Designing a minibinder for a Gordonia glyoxalase

The target was glyoxalase from Gordonia, with this sequence: MSDPAITPAVCYRDPRAAVAWLGTAFGFTPTVVIESPDGDPARSHYEVSPGGAAALAVSGIWAEWTRSPHDSGGNTQWLTVRLPEEVGAAGLDAHCERARSAGAEITDEPADEFFGDRRYRAVDPEGHHWTFAVHVRDVGQAEAEEFLGHRIERWS

The starting design was a 64-residue minibinder: VRRYRDEELTPEEREVRRALERKMRRILREMGFAEFSEEEQRSVLRQLREQMDERLERFVRERR

Co-folded model of the target and the binder:
């Protein structure tokens, strides 16, 4: 099992509450919970798994460059999470309804993309933007060219 | 939580332990562990070690 080259950290004003919400809404499981003795989020560390071996740090606000989109009014990043293929289109749709029920704002309803993924997009209560996608079919070069209306090289 | 000696682990299990130790060091760096008080350092290490040991034990049990 190899280490990931990137371990992203996403900033929340209340990272402990965020870990719980991400579990409820997106099915992310807590994998590391280190609490400071004084309860200070800046001295605590939280990680969740969105699935498989992937890790996501759920960070508090502890430096000038660690800011919540709630406070800044926008984002400089967004995250795409690929669900396992066996989840299927129905599983992606159920994932979306789970997120909606937990309070996520669904900005793009589940839909098929021409390149063979099905995806939805959501904003969490902190203002972070998420895309969830699952592979639902293989699309060859001829089919892609027909959809795009022009030739493309090295599609596959 | 069981702790393992090197000779009790397969080569694959030892590699998982090494990966968990690299993960632990990354977490310590991200927390700014070196700047913590002695009391805080002890608390953090106990919690982190317990969680990494639990993950290794689960890996070993699931394959035996």
């Amino acid at each position: 099992m190899s280490d990931p080259a990137i371990t992203p950290a996403v900033c929340y004003r209340d990272p402990r509450a965020a870990v719980a919400w991400l579990g409820t809404a997106f099915g992310f499981t807590p994998t590391v919970v280190i609490e400071s003795p004084d309860g200070d989020p800046a001295r605590s560390h939280y990680e969740v798994s969105p699935g498989g071996a992937a890790a996501l740090a759920v960070s508090g606000i502890w430096a000038e460059w660690t800011r919540s989109p709630h406070d800044s009014g926008g984002n400089t990043q967004w995250l795409t999470v690929r669900l396992p293929e066996e989840v299927g289109a129905a599983g992606l749709d159920a994932h979306c309804e789970r997120a909606r029920s937990a309070g996520a704002e669904i900005t793009d309803e589940p839909a098929d993309e021409f390149f063979g993924d099905r995806r939805y997009r959501a904003v969490d209560p902190e203002g972070h933007h998420w895309t969830f996608a699952v592979h639902v079919r293989d699309v060859g070069q001829a089919e892609a060219e027909e959809f795009l209306g022009h030739r493309i090289e090295r599609w596959s | 939580v069981r702790r393992y000696r090197d000779e009790e682990l397969t080569p694959e299990e030892r590699e998982v332990r090494r990966a968990l130790e690299r993960k632990m060091r990354r977490i310590l760096r991200e927390m700014g562990f070196a700047e913590f008080s002695e009391e805080e350092q002890r608390s953090v290490l106990r919690q982190l070690r317990e969680q990494m040991d639990e993950r290794l034990e689960r890996f070993v049990r699931e394959r035996r």

All structures here were modeled, and every effect on binding is a prediction drawn from them rather than a measurement.

Trial 1. Serine in place of Phe36 and valine in place of Gln51 likely made the binder looser than the reference, the starting design. Phe36, in the binder's loop, had rested against the target's Arg43, and Gln51, in its second helix, had hydrogen-bonded to the backbone of the target's Val33. Serine offers little surface and valine has no polar side chain, so either could have cost a contact, but the variant could not be placed reliably enough to tell.

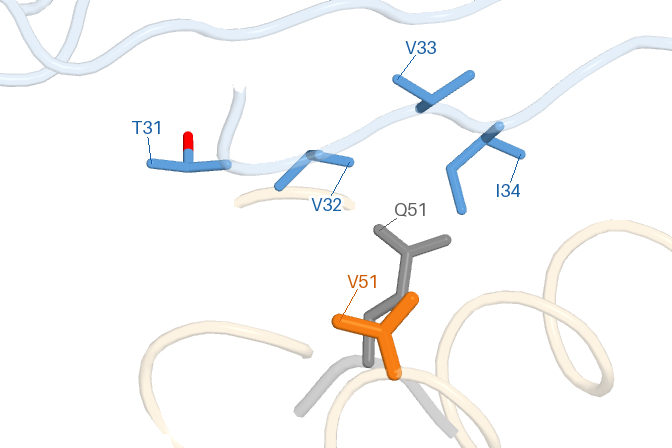
Valine in place of Gln51 near the target's Val32, Val33 and Ile34, with the old side chain gray, the new one orange and target residues blue. Throughout, dashed lines are the polar contacts of just the one model drawn; a bond that most other predictions lack is treated as absent in the text.

Trial 2. With glutamate in place of Lys23, tyrosine in place of Gln47 and arginine in place of Leu48, predicted affinity decreased sharply. Lys23, in the first helix, had formed a salt bridge with the target's Glu47, which a glutamate would be expected to repel. Gln47 and Leu48 had both covered the target's Ile34, with Gln47 also hydrogen-bonding to the backbone of the target's Glu35. No dependable pose emerged, and the reference stayed.

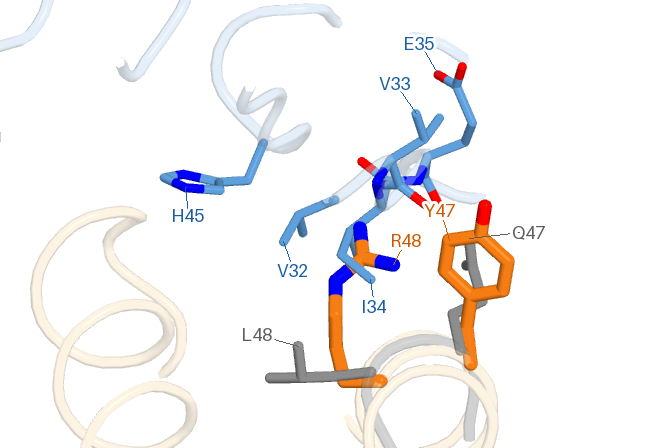
Tyrosine in place of Gln47 and arginine in place of Leu48 near the target's Ile34 and Glu35, overlaid on the earlier design's pose.

Trial 3. With lysine in place of Arg26, threonine in place of Ser43 and serine in place of Gln51, modeled binding fell. Arg26 had met the target's Thr7 and paired with its Glu47, while Ser43 had only grazed the target. Serine may be too short to reach the Val33 backbone as Gln51 had, though the variant's position was too uncertain to show this.

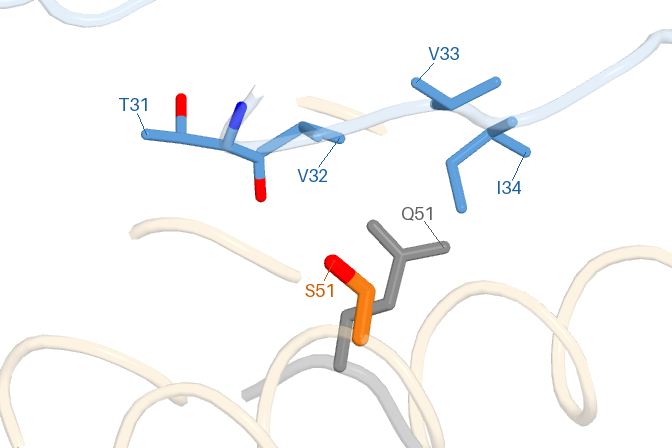
Serine in place of Gln51, beside the target's Thr31, Val32, Val33 and Ile34.

Trial 4. With isoleucine in place of Glu30, leucine in place of Met31 and tyrosine in place of Phe36, binding was presumably reduced. Glu30 had touched the target's His45, close to the like charge of its Glu47. Met31 had lain across the target's Ile34, Ser44 and His45, where branched leucine might fit less well than flexible methionine. Removing the charge clash did not save the combination, which found no clear pose.

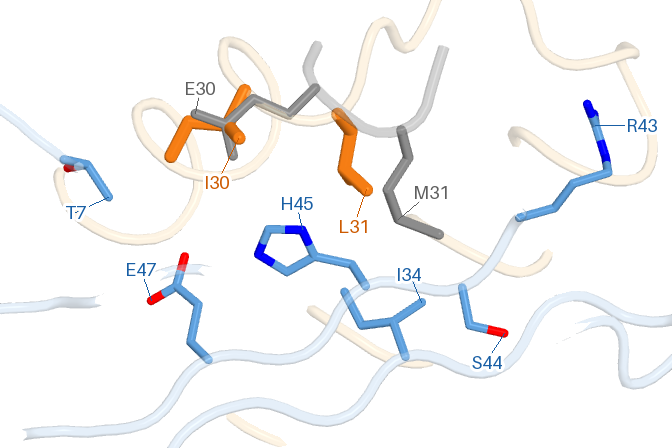
Leucine in place of Met31 and isoleucine in place of Glu30, near the target's Ile34, Ser44, His45 and Glu47.

Trial 5. After phenylalanine went in place of Arg22 and tyrosine in place of Phe36, the modeled interface was plausibly less stable. Arg22 had made a salt bridge with the target's Asp3, which phenylalanine cannot do. Tyrosine kept a ring at position 36 but added a hydroxyl. It had now appeared in two weaker variants, though never alone and never in a trustworthy pose.

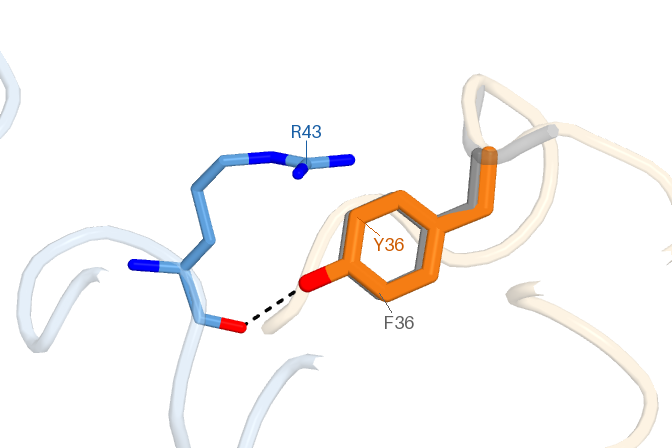
Tyrosine in place of Phe36, with the target's Arg43.

Trial 6. Valine in place of Arg26 and glutamate in place of Ile27 likely made the binder far looser than the reference. Ile27 had sat against the target's Val32, His45 and Glu47. The new geometry was unresolved, but I would infer that a carboxylate suits this partly nonpolar, already acidic spot poorly, especially with the positive charge of Arg26 gone.

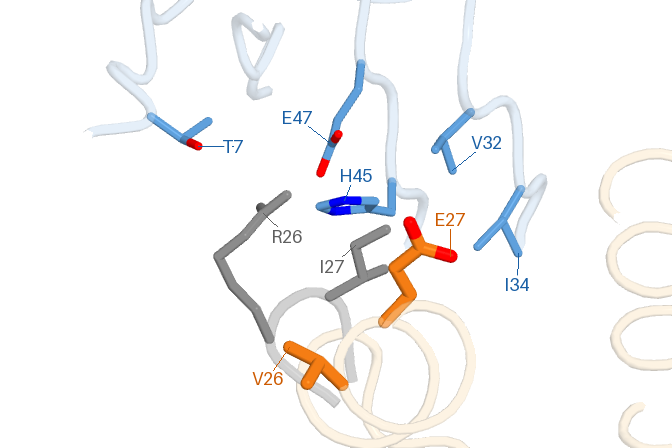
Glutamate in place of Ile27 and valine in place of Arg26, near the target's Thr7, Val32, His45 and Glu47.

Trial 7. The variant with lysine in place of Arg22 and valine in place of Phe36 had lower predicted affinity. Lysine preserved the charge that had paired with the target's Asp3, whereas valine removed the ring that had leaned on its Arg43. Losing the ring is a reasonable suspect, but the edits came together and gave no reliable placement.

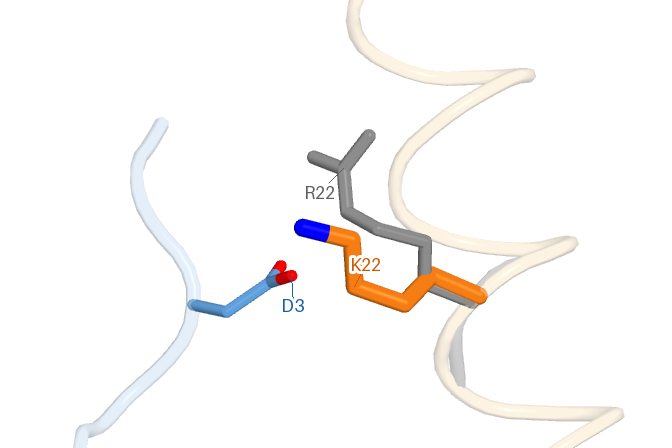
Lysine in place of Arg22 beside the target's Asp3, overlaid on the earlier design's pose.

Trial 8. With histidine in place of Arg22 and proline in place of both Glu40 and Val44, computed binding fell steeply. Glu40 had touched the target's Pro37 and paired with its Arg43, Val44 had covered its Ile34, and Arg22 had paired with its Asp3. Proline lacks the backbone hydrogen that a helix relies on, so the pair may have distorted the second helix. No convincing pose remained, and the starting design was still the reference.

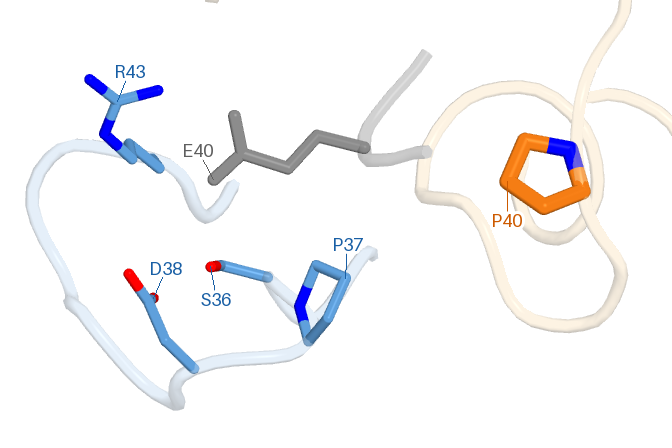
Proline in place of Glu40 near the target's Pro37, Asp38 and Arg43, overlaid on the earlier design's pose.

Trial 9. With alanine in place of Leu48, binding was presumably enhanced. Leucine had pressed against the target's Ile34, which alanine only brushed. Elsewhere, the binder's Met24 gained contact with the target's Val32, and Gln51 settled against its Val33. Arg26 left the target's Thr7 and Glu47 and took over the Asp3 salt bridge from Arg22. The smaller side chain perhaps let the helices seat better on the target's strand. This lone edit was carried into the new reference.

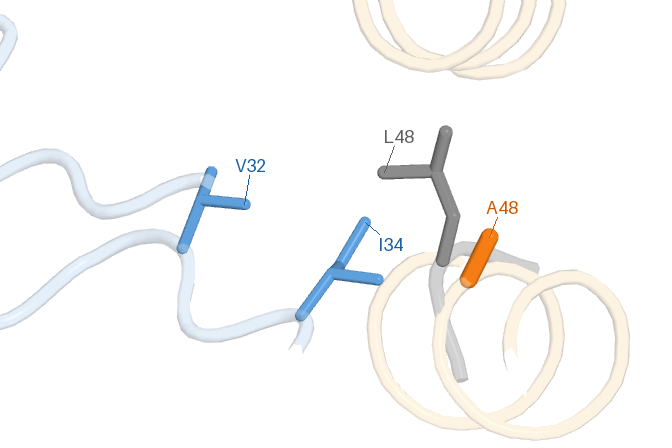
Alanine in place of Leu48, with the target's Val32 and Ile34.

Trial 10. With histidine in place of Arg26, threonine in place of Glu30 and phenylalanine in place of Gln47, the modeled interface was plausibly much less stable. Arg26 had been paired with the target's Asp3, and Glu30 had only skimmed its His45. Phenylalanine cannot supply Gln47's hydrogen bond to the target's Glu35 backbone. That loss may have mattered, although the variant's placement was too doubtful to confirm it.

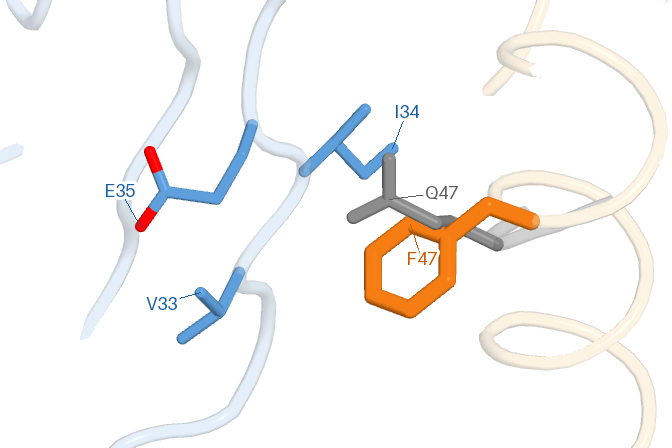
Phenylalanine in place of Gln47, beside the target's Val33, Ile34 and Glu35.

Trial 11. Asparagine in place of both Ile27 and Gln47 likely made the binder far looser than the reference. Ile27 had covered the target's Val32 and His45, and this second polar replacement again pointed toward a need for nonpolar bulk. At position 47, asparagine kept the amide but shortened its reach toward the target's backbone. Both explanations remained inferences, with no settled pose to inspect.

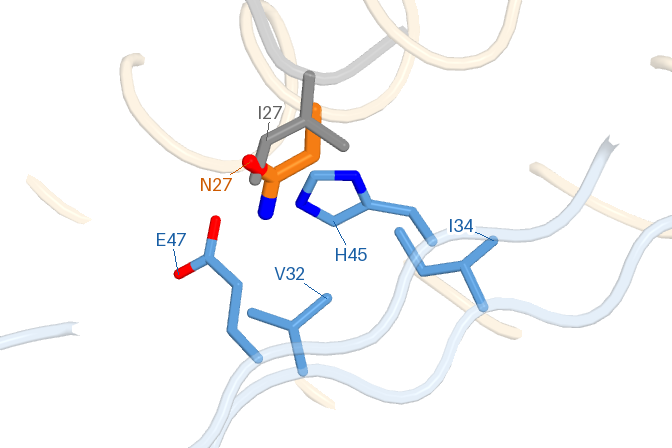
Asparagine in place of Ile27, near the target's Val32, Ile34, His45 and Glu47.

Trial 12. With glutamate in place of Met24, the variant's predicted affinity decreased. Methionine had lain against the target's Val32, whereas glutamate held no lasting contact. Because this edit came alone, the loss belonged to position 24, probably because a charged side chain makes a poor partner for valine's hydrocarbon surface. The reference kept its methionine.

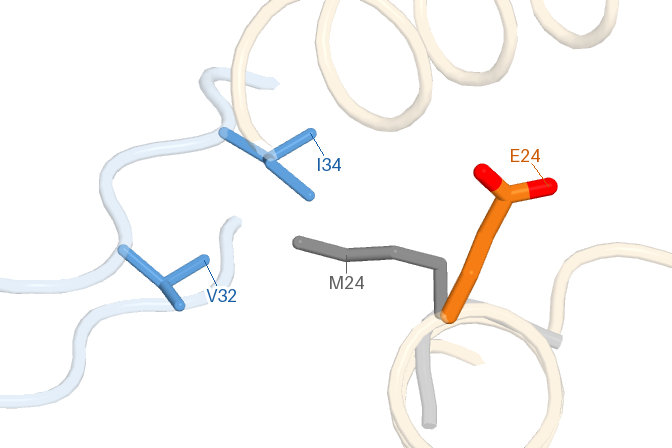
Glutamate in place of Met24, with the target's Val32 and Ile34.

Trial 13. With arginine in place of Glu15 and tryptophan in place of Phe36, modeled binding rose. Neither residue at position 15 engaged the target steadily. Tryptophan rested on the target's Pro37, where phenylalanine had met its Arg43, and a broad aromatic face is a natural partner for a proline ring. The binder's Val44 also reached Pro37 and Met31 reached the target's Ser36, while Glu40 lost its salt bridge and its nearby like charge, and Val16 left the target's Met1. Tryptophan was not tested alone, and both edits entered the reference.

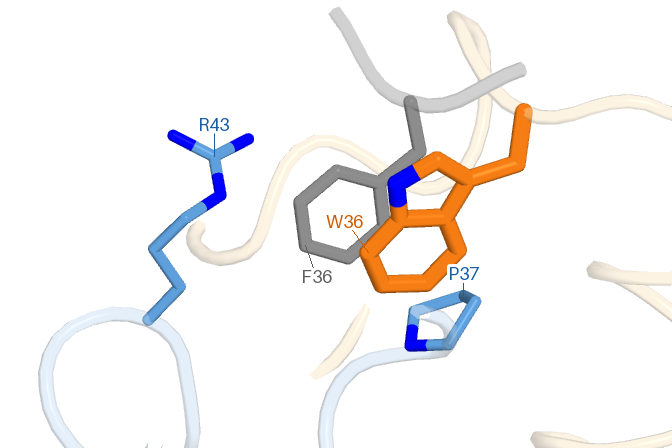
Tryptophan in place of Phe36, with the target's Pro37 and Arg43.

Trial 14. With alanine in place of Met31, tyrosine in place of Gln47 and glutamate in place of Arg55, binding was presumably much reduced. Met31 had spanned the target's Ile34, Ser36, Ser44 and His45, far more than alanine could cover, and Arg55 had touched its Thr31. The variant had no credible pose. Every replacement of Gln47 so far had accompanied a large predicted loss, though always alongside other edits.

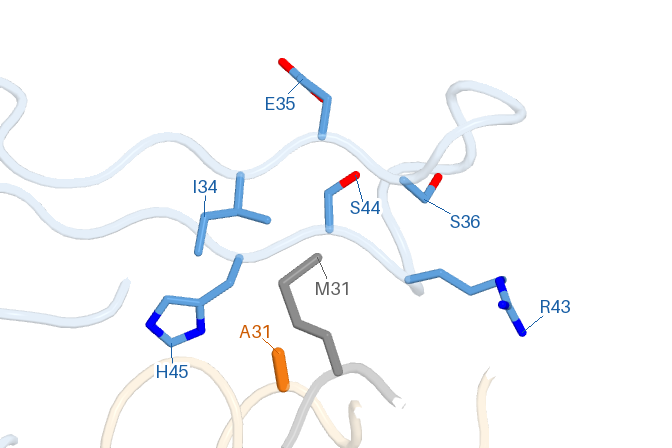
Alanine in place of Met31, near the target's Ile34, Ser36, Ser44 and His45.

Trial 15. After proline went in place of Ala19 and isoleucine in place of Lys23, the modeled interface was plausibly less stable. Proline, like alanine, just grazed the target's Met1. Isoleucine touched the target's Asp3 but gave up lysine's salt bridge with its Glu47. The binder's Leu28 gained the target's Ile34, while Met31 lost its Ser36. Either the missing charge pair or a proline within the first helix could explain the decline.

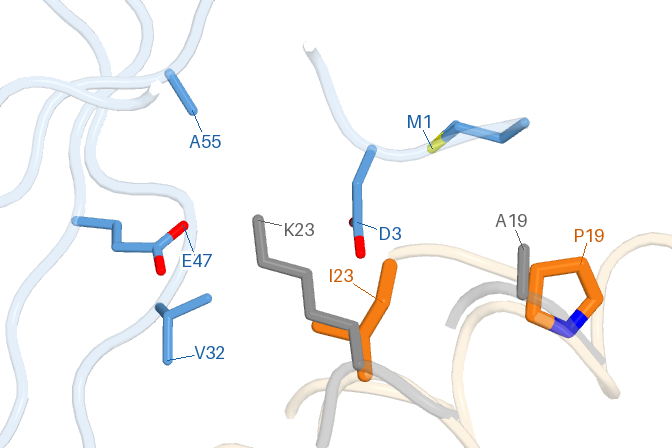
Isoleucine in place of Lys23 and proline in place of Ala19, near the target's Met1, Asp3, Val32 and Glu47.

Trial 16. Aspartate in place of Glu40 likely left the binder neither tighter nor looser than the reference. Both side chains touched the target's Pro37. With the salt bridge to the target's Arg43 already gone, the extra length of glutamate apparently contributed little. The edit was not kept.

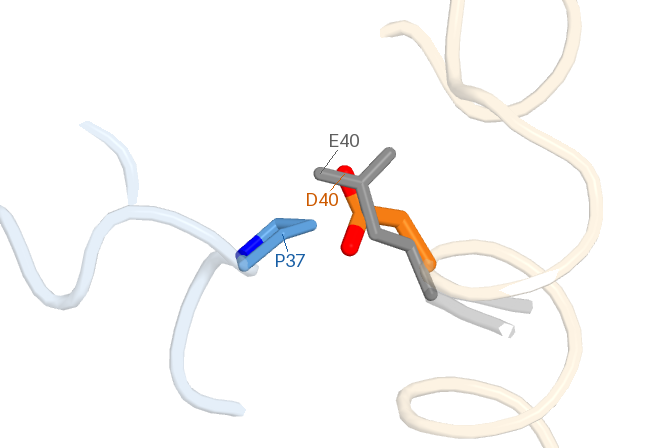
Aspartate in place of Glu40, with the target's Pro37.

Trial 17. With glutamate in place of Arg42, arginine in place of Leu45 and asparagine in place of Gln51, predicted affinity increased. Positions 42 and 45 had no persistent target contact before or after. Asparagine kept the hydrogen bond to the target's Val33 backbone, though it no longer nestled against that residue. The binder's Val16 regained the target's Met1, and Leu28 reached its Ile34. The shorter amide may have allowed a closer fit, but the contacts did not single out a cause. All three edits joined the reference.

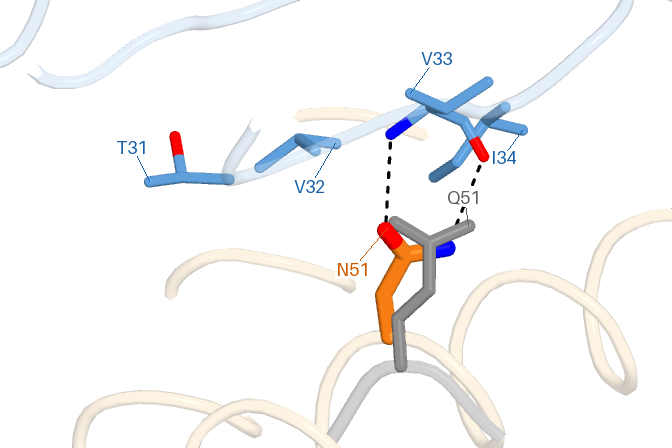
Asparagine in place of Gln51, beside the target's Thr31, Val32, Val33 and Ile34.

Trial 18. With leucine in place of Ala19, glycine in place of Glu40 and methionine in place of Arg55, computed binding rose. Leucine made firm contact with the target's Met1, which alanine had only brushed, a sensible pairing of nonpolar side chains. Glycine retained just a light touch on the target's Pro37, and methionine, like arginine, skimmed its Thr31 and Val32. Leucine offered the most visible explanation, but the gain belonged to the group, and all three edits were kept.

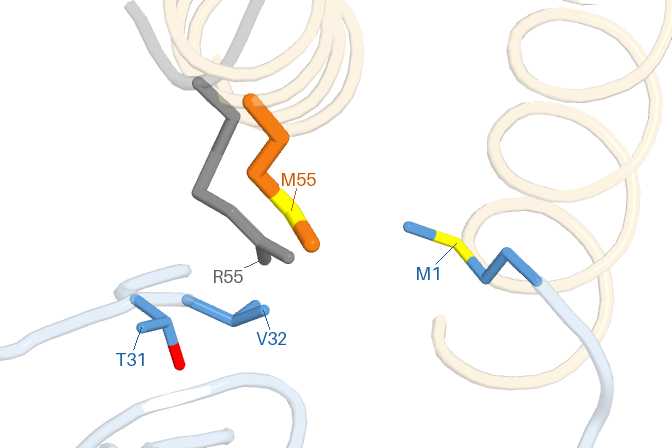
Methionine in place of Arg55, with the target's Met1, Thr31 and Val32.

That variant was the best overall, with a confidently modeled interface and far better predicted binding than the start. It carried Arg15, Leu19, Trp36, Gly40, Glu42, Arg45, Ala48, Asn51 and Met55.

Its sequence was: VRRYRDEELTPEERRVRRLLERKMRRILREMGFAEWSEEGQESVRRQARENMDEMLERFVRERR

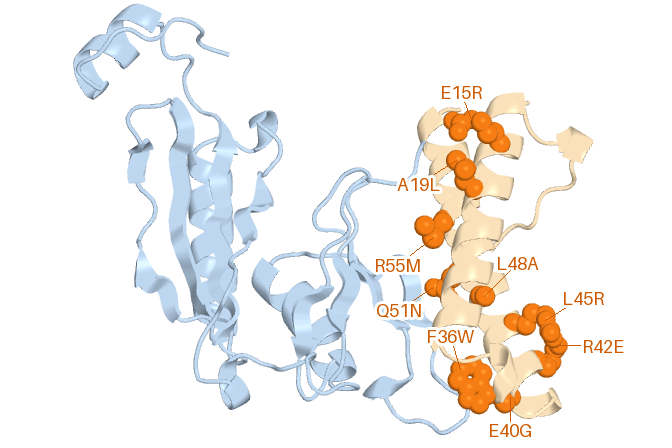
The final complex, with the target pale blue, the binder pale orange and side chains that differ from the start as orange spheres.

So what did this target want? The predictions favored nonpolar cover for its Val32, Ile34 and His45, supplied by the binder's Met24, Ile27, Leu28, Met31 and Val44, with a small alanine at position 48. They also favored amides at binder positions 47 and 51, glutamine and asparagine respectively, hydrogen-bonding to the backbone of the target's Glu35 and Val33.

Around that core, the best model placed the binder's Trp36 against the target's Pro37 and Arg43, and gathered Val16, Leu19 and Phe59 around the target's Met1. Salt bridges joined the binder's Lys23 to the target's Glu47, and the binder's Glu35 to the target's Arg43. Position 40 needed little side chain once Trp36 was present.

The predictions argued against glutamate at binder position 24. More tentatively, since those edits came in groups, they argued against polar residues at 27, replacing Met31 or Gln47, losing the positive charge at 23, small residues or tyrosine at 36, side chains without an amide at 51, and prolines in the helices.